The target is the flagellar protein FliJ from Alicyclobacillus.

Target sequence: MNGSVYRLARRYEAICWKWQSLALREYRAALRVRDEAAERLKDAQDQWAHAMSSAAALRDGADWALVEGFVRYLERLEAQWTDEWEASAAEAERKREELHARYLETETWKALRARLDEAKQSLAARAWQNELDEHAVMREARRSWKPDDLR

Starting minibinder sequence: MIEQLLSRIRFLERVIEFLEELARRSGGDSPRGKDLIRYLRERIDPLSELAERETRREIRRAR

Every structure and effect described here comes from computational prediction, and none has been measured.

The first candidate changes the binder's glutamine 4 to arginine and arginine 8 to methionine, and it is predicted to bind far less tightly than the starting design, our baseline. In the baseline, Gln4 rests against target Trp85, while Arg8 forms a salt bridge with target Glu78 and touches Thr82. The candidate has no reliable bound pose. Methionine cannot form that bridge, a plausible cause, though the two replacements cannot be separated.

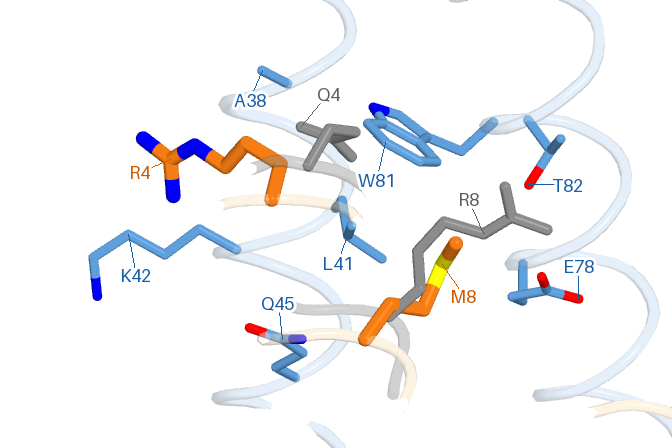
Arginine 8 to methionine and glutamine 4 to arginine near target Glu78, Trp81 and Thr82, with old side chains gray, new ones orange and target residues blue. Each close-up shows one of several predicted models, with close polar atoms joined by dashes; some don't hold up in repeat predictions, and the text doesn't count them.

Changing arginine 8 to glutamate, serine 30 to valine and arginine 32 to lysine is a large predicted loss for binding. The binder's Ser30 normally hydrogen-bonds to target Trp64, and its Arg32 pairs with target Glu68. Valine lacks the hydroxyl, lysine has less reach, and Glu8 would face the like-charged target Glu78. Any of these could explain why the complex becomes uncertain.

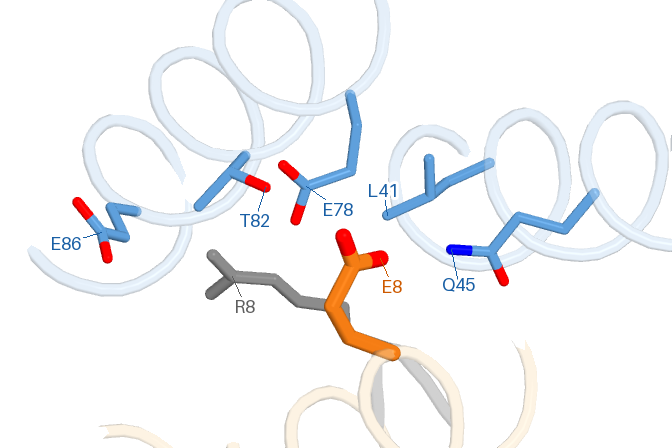
Arginine 8 to glutamate, laid onto the earlier design's pose, near target Glu78 and Thr82.

Think of leucine 19 to tyrosine as a severe downgrade to predicted binding. Leu19, on the binder's first helix, only grazes target Trp64, Val67 and Val71, yet with tyrosine no convincing pose emerges. Perhaps a lightly touching position still lacks room for a large ring.

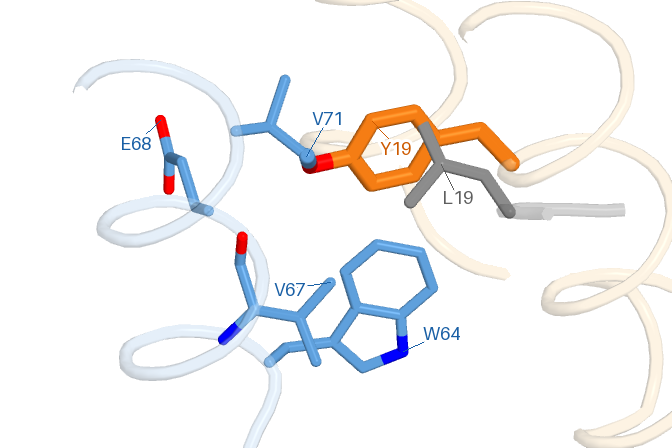
Leucine 19 to tyrosine beside target Trp64, Val67 and Val71.

If phenylalanine 11 to leucine and leucine 36 to alanine are applied to the binder, binding is expected to drop sharply. Phe11 lies against target Gln45 and Trp48, and Leu36, on the second helix, against target Glu68 and Val71. Both replacements remove nonpolar surface, which may be why the docking becomes unreliable.

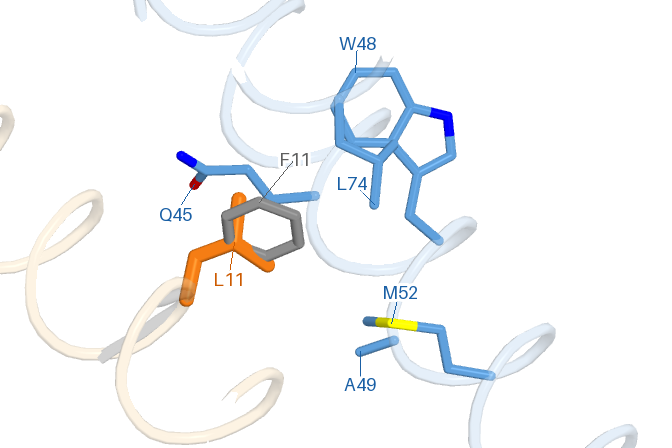
Phenylalanine 11 to leucine, laid onto the earlier design's pose, near target Gln45 and Trp48.

Here leucine 36 to alanine, by itself, greatly lowers predicted binding, again leaving no dependable pose. A methyl group probably cannot fill leucine's space beside target Glu68 and Val71. This replacement is enough to account for the previous result, so the effect of leucine at binder position 11 remains unknown.

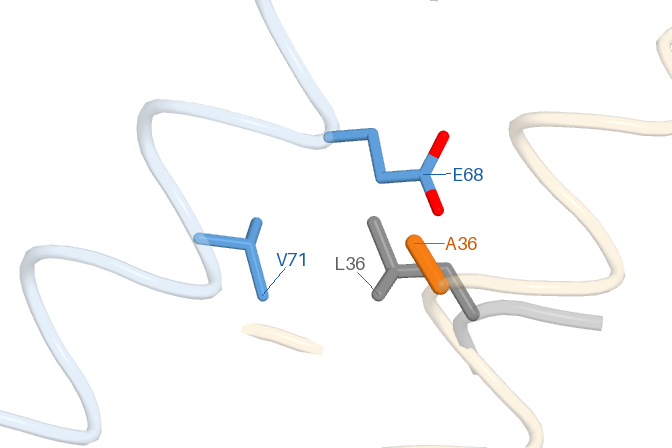
Leucine 36 to alanine beside target Glu68 and Val71.

For the binder carrying valine 15 to isoleucine, the modelled association is favored over the baseline. Both side chains touch target Met52 and Val71, so the contacts alone do not explain the gain. Isoleucine's extra carbon may fill this hydrophobic patch more snugly. Ile15 joins the baseline.

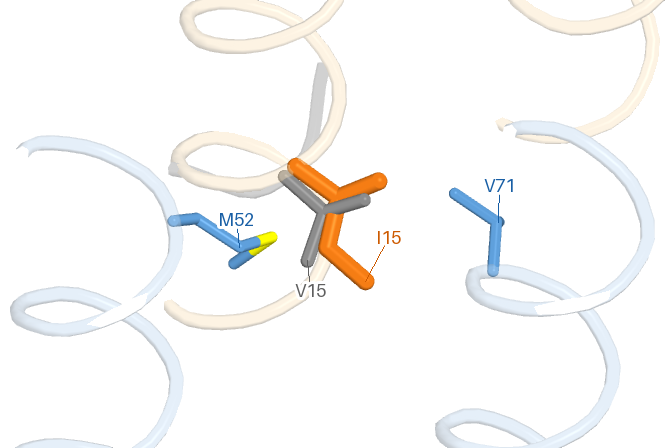
Valine 15 to isoleucine beside target Met52 and Val71.

The candidate with isoleucine 15 to glutamate and phenylalanine 18 to asparagine is predicted to bind much less tightly than this baseline. Ile15 covers target Met52 and Val71, and Phe18 covers target Met52 and Ala56. Burying charged or polar groups there would cost them their water without offering good partners, a likely reason no clear complex is found.

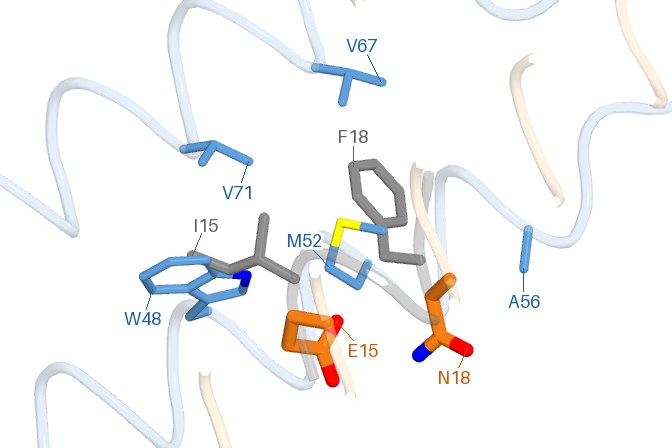
Isoleucine 15 to glutamate and phenylalanine 18 to asparagine near target Met52, Ala56 and Val71.

Combining arginine 8 to leucine with arginine 25 to tryptophan is a heavy loss for computed binding. The binder gives up its charged partner for target Glu78 and puts a bulky ring where Arg25 touched target Ala57. The pose is too uncertain to say which matters more.

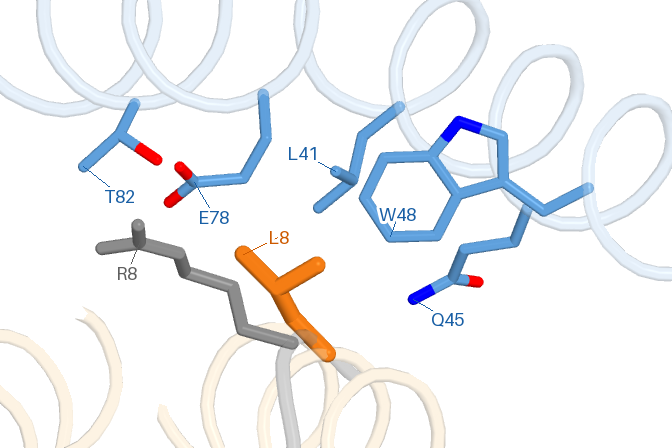
Arginine 8 to leucine near target Glu78 and Thr82.

Think of arginine 8 to histidine as a major downgrade to expected binding. This time position 8 changes alone, and that suffices to leave the pose unresolved. Histidine is shorter and mostly uncharged, which suggests that pairing with target Glu78 takes arginine's reach and charge.

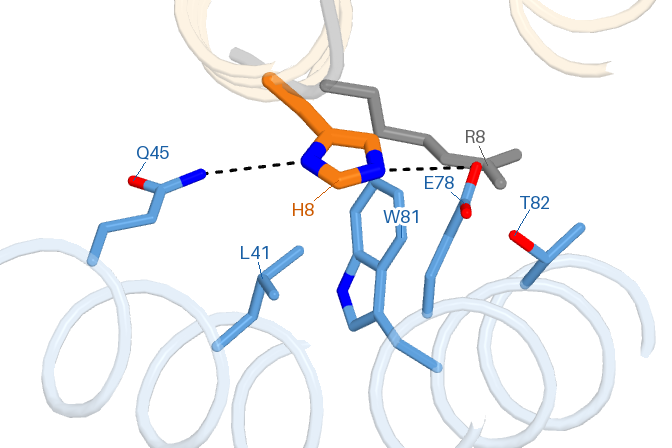
Arginine 8 to histidine near target Glu78 and Thr82.

If glutamine 4 to histidine, phenylalanine 11 to isoleucine and arginine 43 to glutamate are applied, predicted binding falls steeply, with no trustworthy pose. Gln4 touches target Trp85, and Phe11 in this baseline spans target Gln45, Trp48, Leu74 and Glu78. Arg43 bridges to target Glu75, so reversing its charge could bring repulsion, though losing the ring at 11 may matter as much.

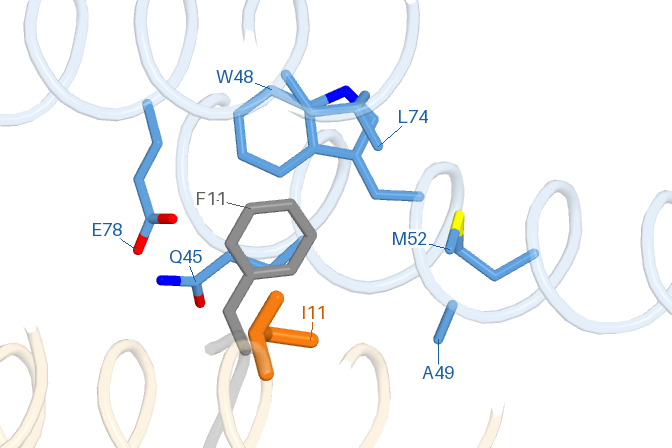
Phenylalanine 11 to isoleucine near target Gln45, Trp48, Leu74 and Glu78.

Here arginine 32 to histidine, leucine 36 to phenylalanine and arginine 43 to serine together lower modelled binding drastically. The binder's second helix loses the arginines that pair with target Glu68 and Glu75, while a ring may crowd Leu36's space near target Val71. No firm pose is available to distinguish these explanations.

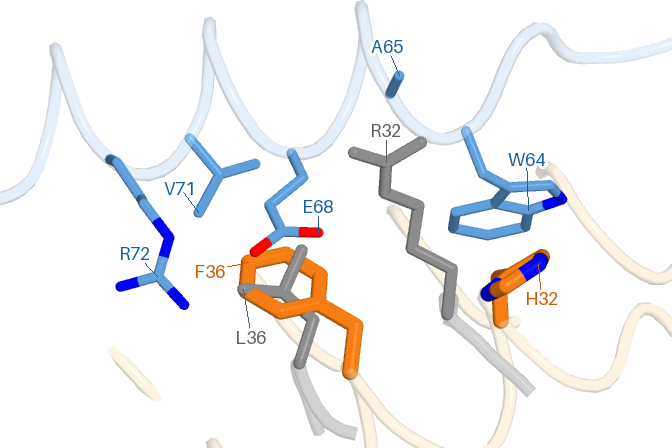
Leucine 36 to phenylalanine and arginine 32 to histidine near target Trp64, Glu68 and Val71.

For the binder carrying glutamine 4 to phenylalanine, leucine 22 to isoleucine and tyrosine 39 to arginine, predicted association is favored over the baseline. Phe4 keeps target Trp85 and also reaches Ala38, Leu41 and Thr82. Ile22 adds target Ala56 and Arg59 to leucine's partners, Trp64 and Val67. Arg39 turns a hydrogen bond with target Glu75 into a salt bridge, although it lies near the like-charged target Arg72.

Elsewhere, binder Ile15 gains target Leu74, and binder Leu36 lets go of target Val71, so that particular contact seems dispensable. The three replacements share the credit and all enter the baseline.

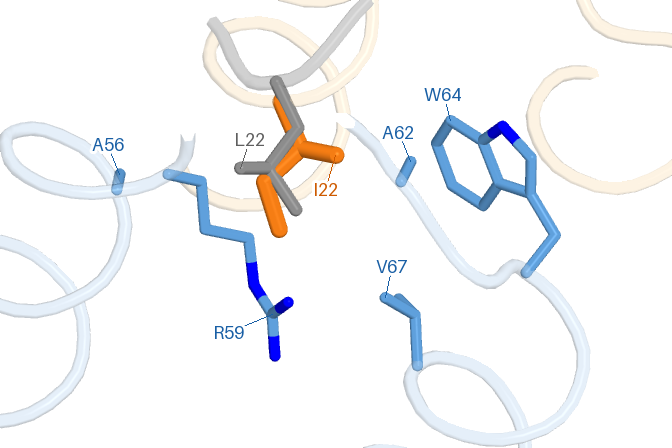
Leucine 22 to isoleucine near target Ala56, Arg59, Trp64 and Val67.

Taken as a pair, methionine 1 to arginine and isoleucine 15 to valine may well make the binder hold less tightly than the baseline, according to the prediction. Arg1 touches target Trp85 just as methionine did. Val15 keeps target Val71 but loses Met52 and Leu74. That fits the earlier preference for isoleucine, although Arg1 may contribute.

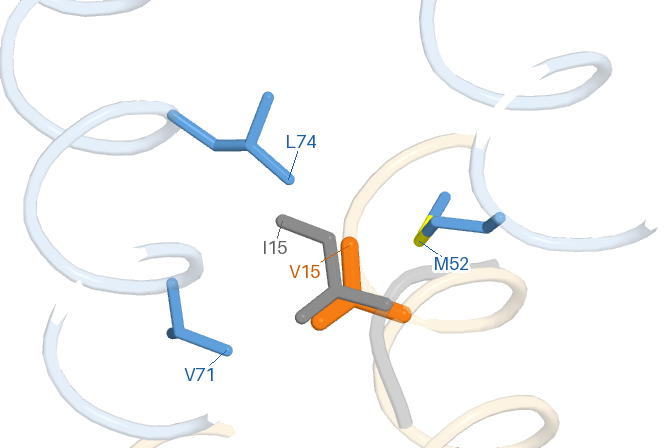
Isoleucine 15 to valine near target Met52, Val71 and Leu74.

Changing isoleucine 22 to leucine, arginine 39 to tyrosine and arginine 41 to lysine is a large loss for predicted binding. Leu22 no longer reaches target Ala56 or Arg59, and Tyr39 offers target Glu75 a hydrogen bond in place of the salt bridge. Binder positions 11 and 15 also lose target Leu74. Neither residue at binder position 41 makes a lasting target contact, so the two reversions are the likelier cause, and Phe4 does not compensate.

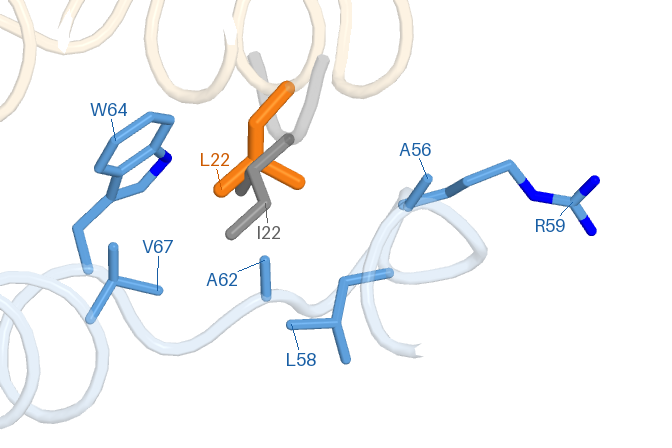
Isoleucine 22 to leucine near target Ala56, Arg59, Trp64 and Val67.

Think of isoleucine 22 to phenylalanine as a downgrade to computed binding. The ring keeps target Trp64 and Val67 but trades Ala56 and Arg59 for Ala62 and Asp63. Meanwhile binder Arg14 loses target Ala49, and binder Ile15 loses target Leu74. The extra bulk may shift how the whole helix sits.

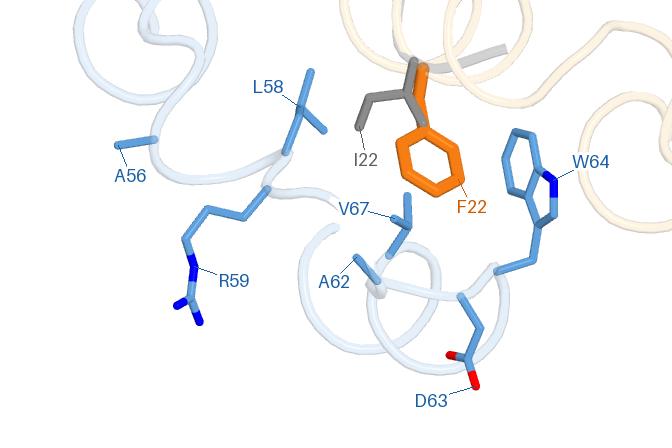
Isoleucine 22 to phenylalanine near target Ala56, Ala62, Asp63 and Trp64.

If phenylalanine 4 to tryptophan, arginine 8 to phenylalanine and glycine 33 to arginine are applied, binding is expected to plunge, and the pose becomes unreliable. Phe8 can reproduce neither arginine's bridge to target Glu78 nor its hydrogen bond to target Thr82. Trp4 may also be too large beside target Leu41 and Trp85, and Arg33 adds bulk where glycine just brushed target Trp64.

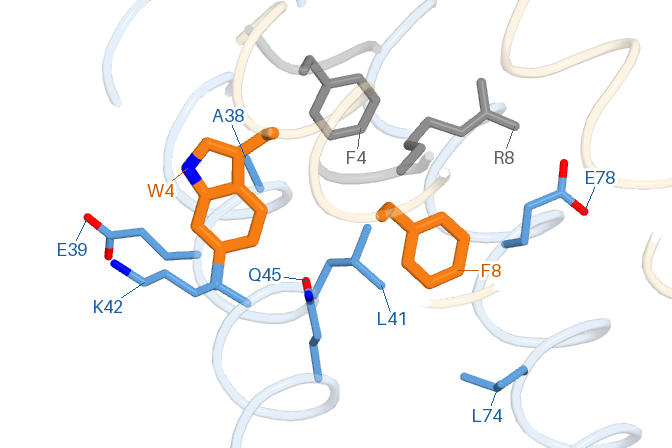
Phenylalanine 4 to tryptophan and arginine 8 to phenylalanine near target Ala38, Leu41 and Glu78.

Here serine 7 to leucine and phenylalanine 11 to tyrosine raise predicted binding. Ser7 had a backbone hydrogen bond with target Gln45, whereas Leu7 nestles against target Ala38, Leu41 and Lys42. Tyr11 retains target Gln45, Leu74 and Glu78, adds Leu41 and Trp48, and hydrogen-bonds to Trp48 and the backbone of Leu74. A hydroxyl can suit an interface when it finds such partners.

Binder Arg14 and Ile15 also gain target Trp48, while Ile15 loses target Met52 and binder Phe18 loses target Ala56. Neither replacement is tested alone, and both are kept.

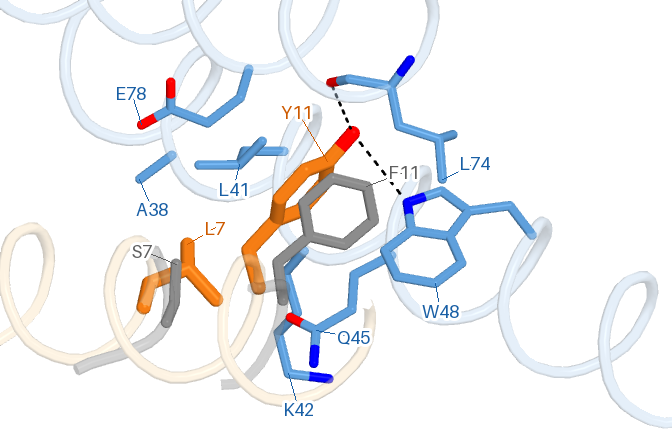
Phenylalanine 11 to tyrosine and serine 7 to leucine near target Leu41, Gln45, Trp48 and Leu74.

This candidate is the best overall, with a confidently modelled interface and far better predicted binding than the start. It carries forward Phe4, Leu7, Tyr11, Ile15, Ile22 and Arg39.

Final sequence: MIEFLLLRIRYLERIIEFLEEIARRSGGDSPRGKDLIRRLRERIDPLSELAERETRREIRRAR

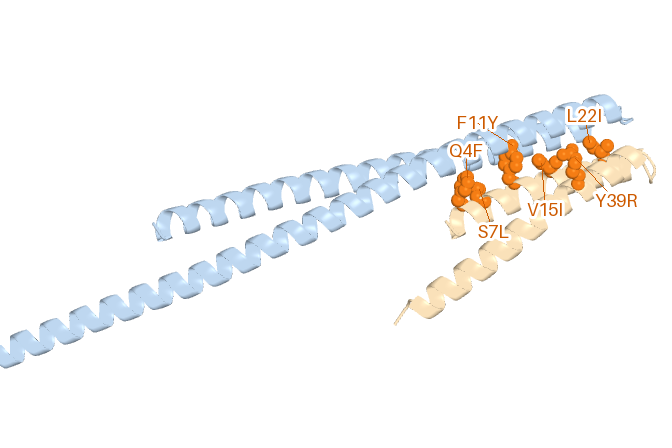
The whole final complex, with the target pale blue, the binder pale orange and side chains that differ from the start as orange spheres.

Against FliJ, the predictions favor a first helix with a well-fitted, largely hydrophobic face: Phe4 and Leu7 around target Ala38 and Leu41, Tyr11 between target Trp48 and Leu74, Ile15 and Phe18 by target Val71 and Met52 respectively, and Ile22 against target Trp64 and Val67. They also favor arginines facing the target's glutamates, with binder position 8 at Glu78, 32 at Glu68, and 39 and 43 at Glu75.

Single replacements give the firmest guidance: prefer isoleucine to valine at 15, and avoid histidine at 8, tyrosine at 19, phenylalanine at 22 and alanine at 36. Combined replacements suggest, less certainly, avoiding any other substitute for Arg8, polar residues at 15 and 18, and loss of positive charge at 32, 39 and 43.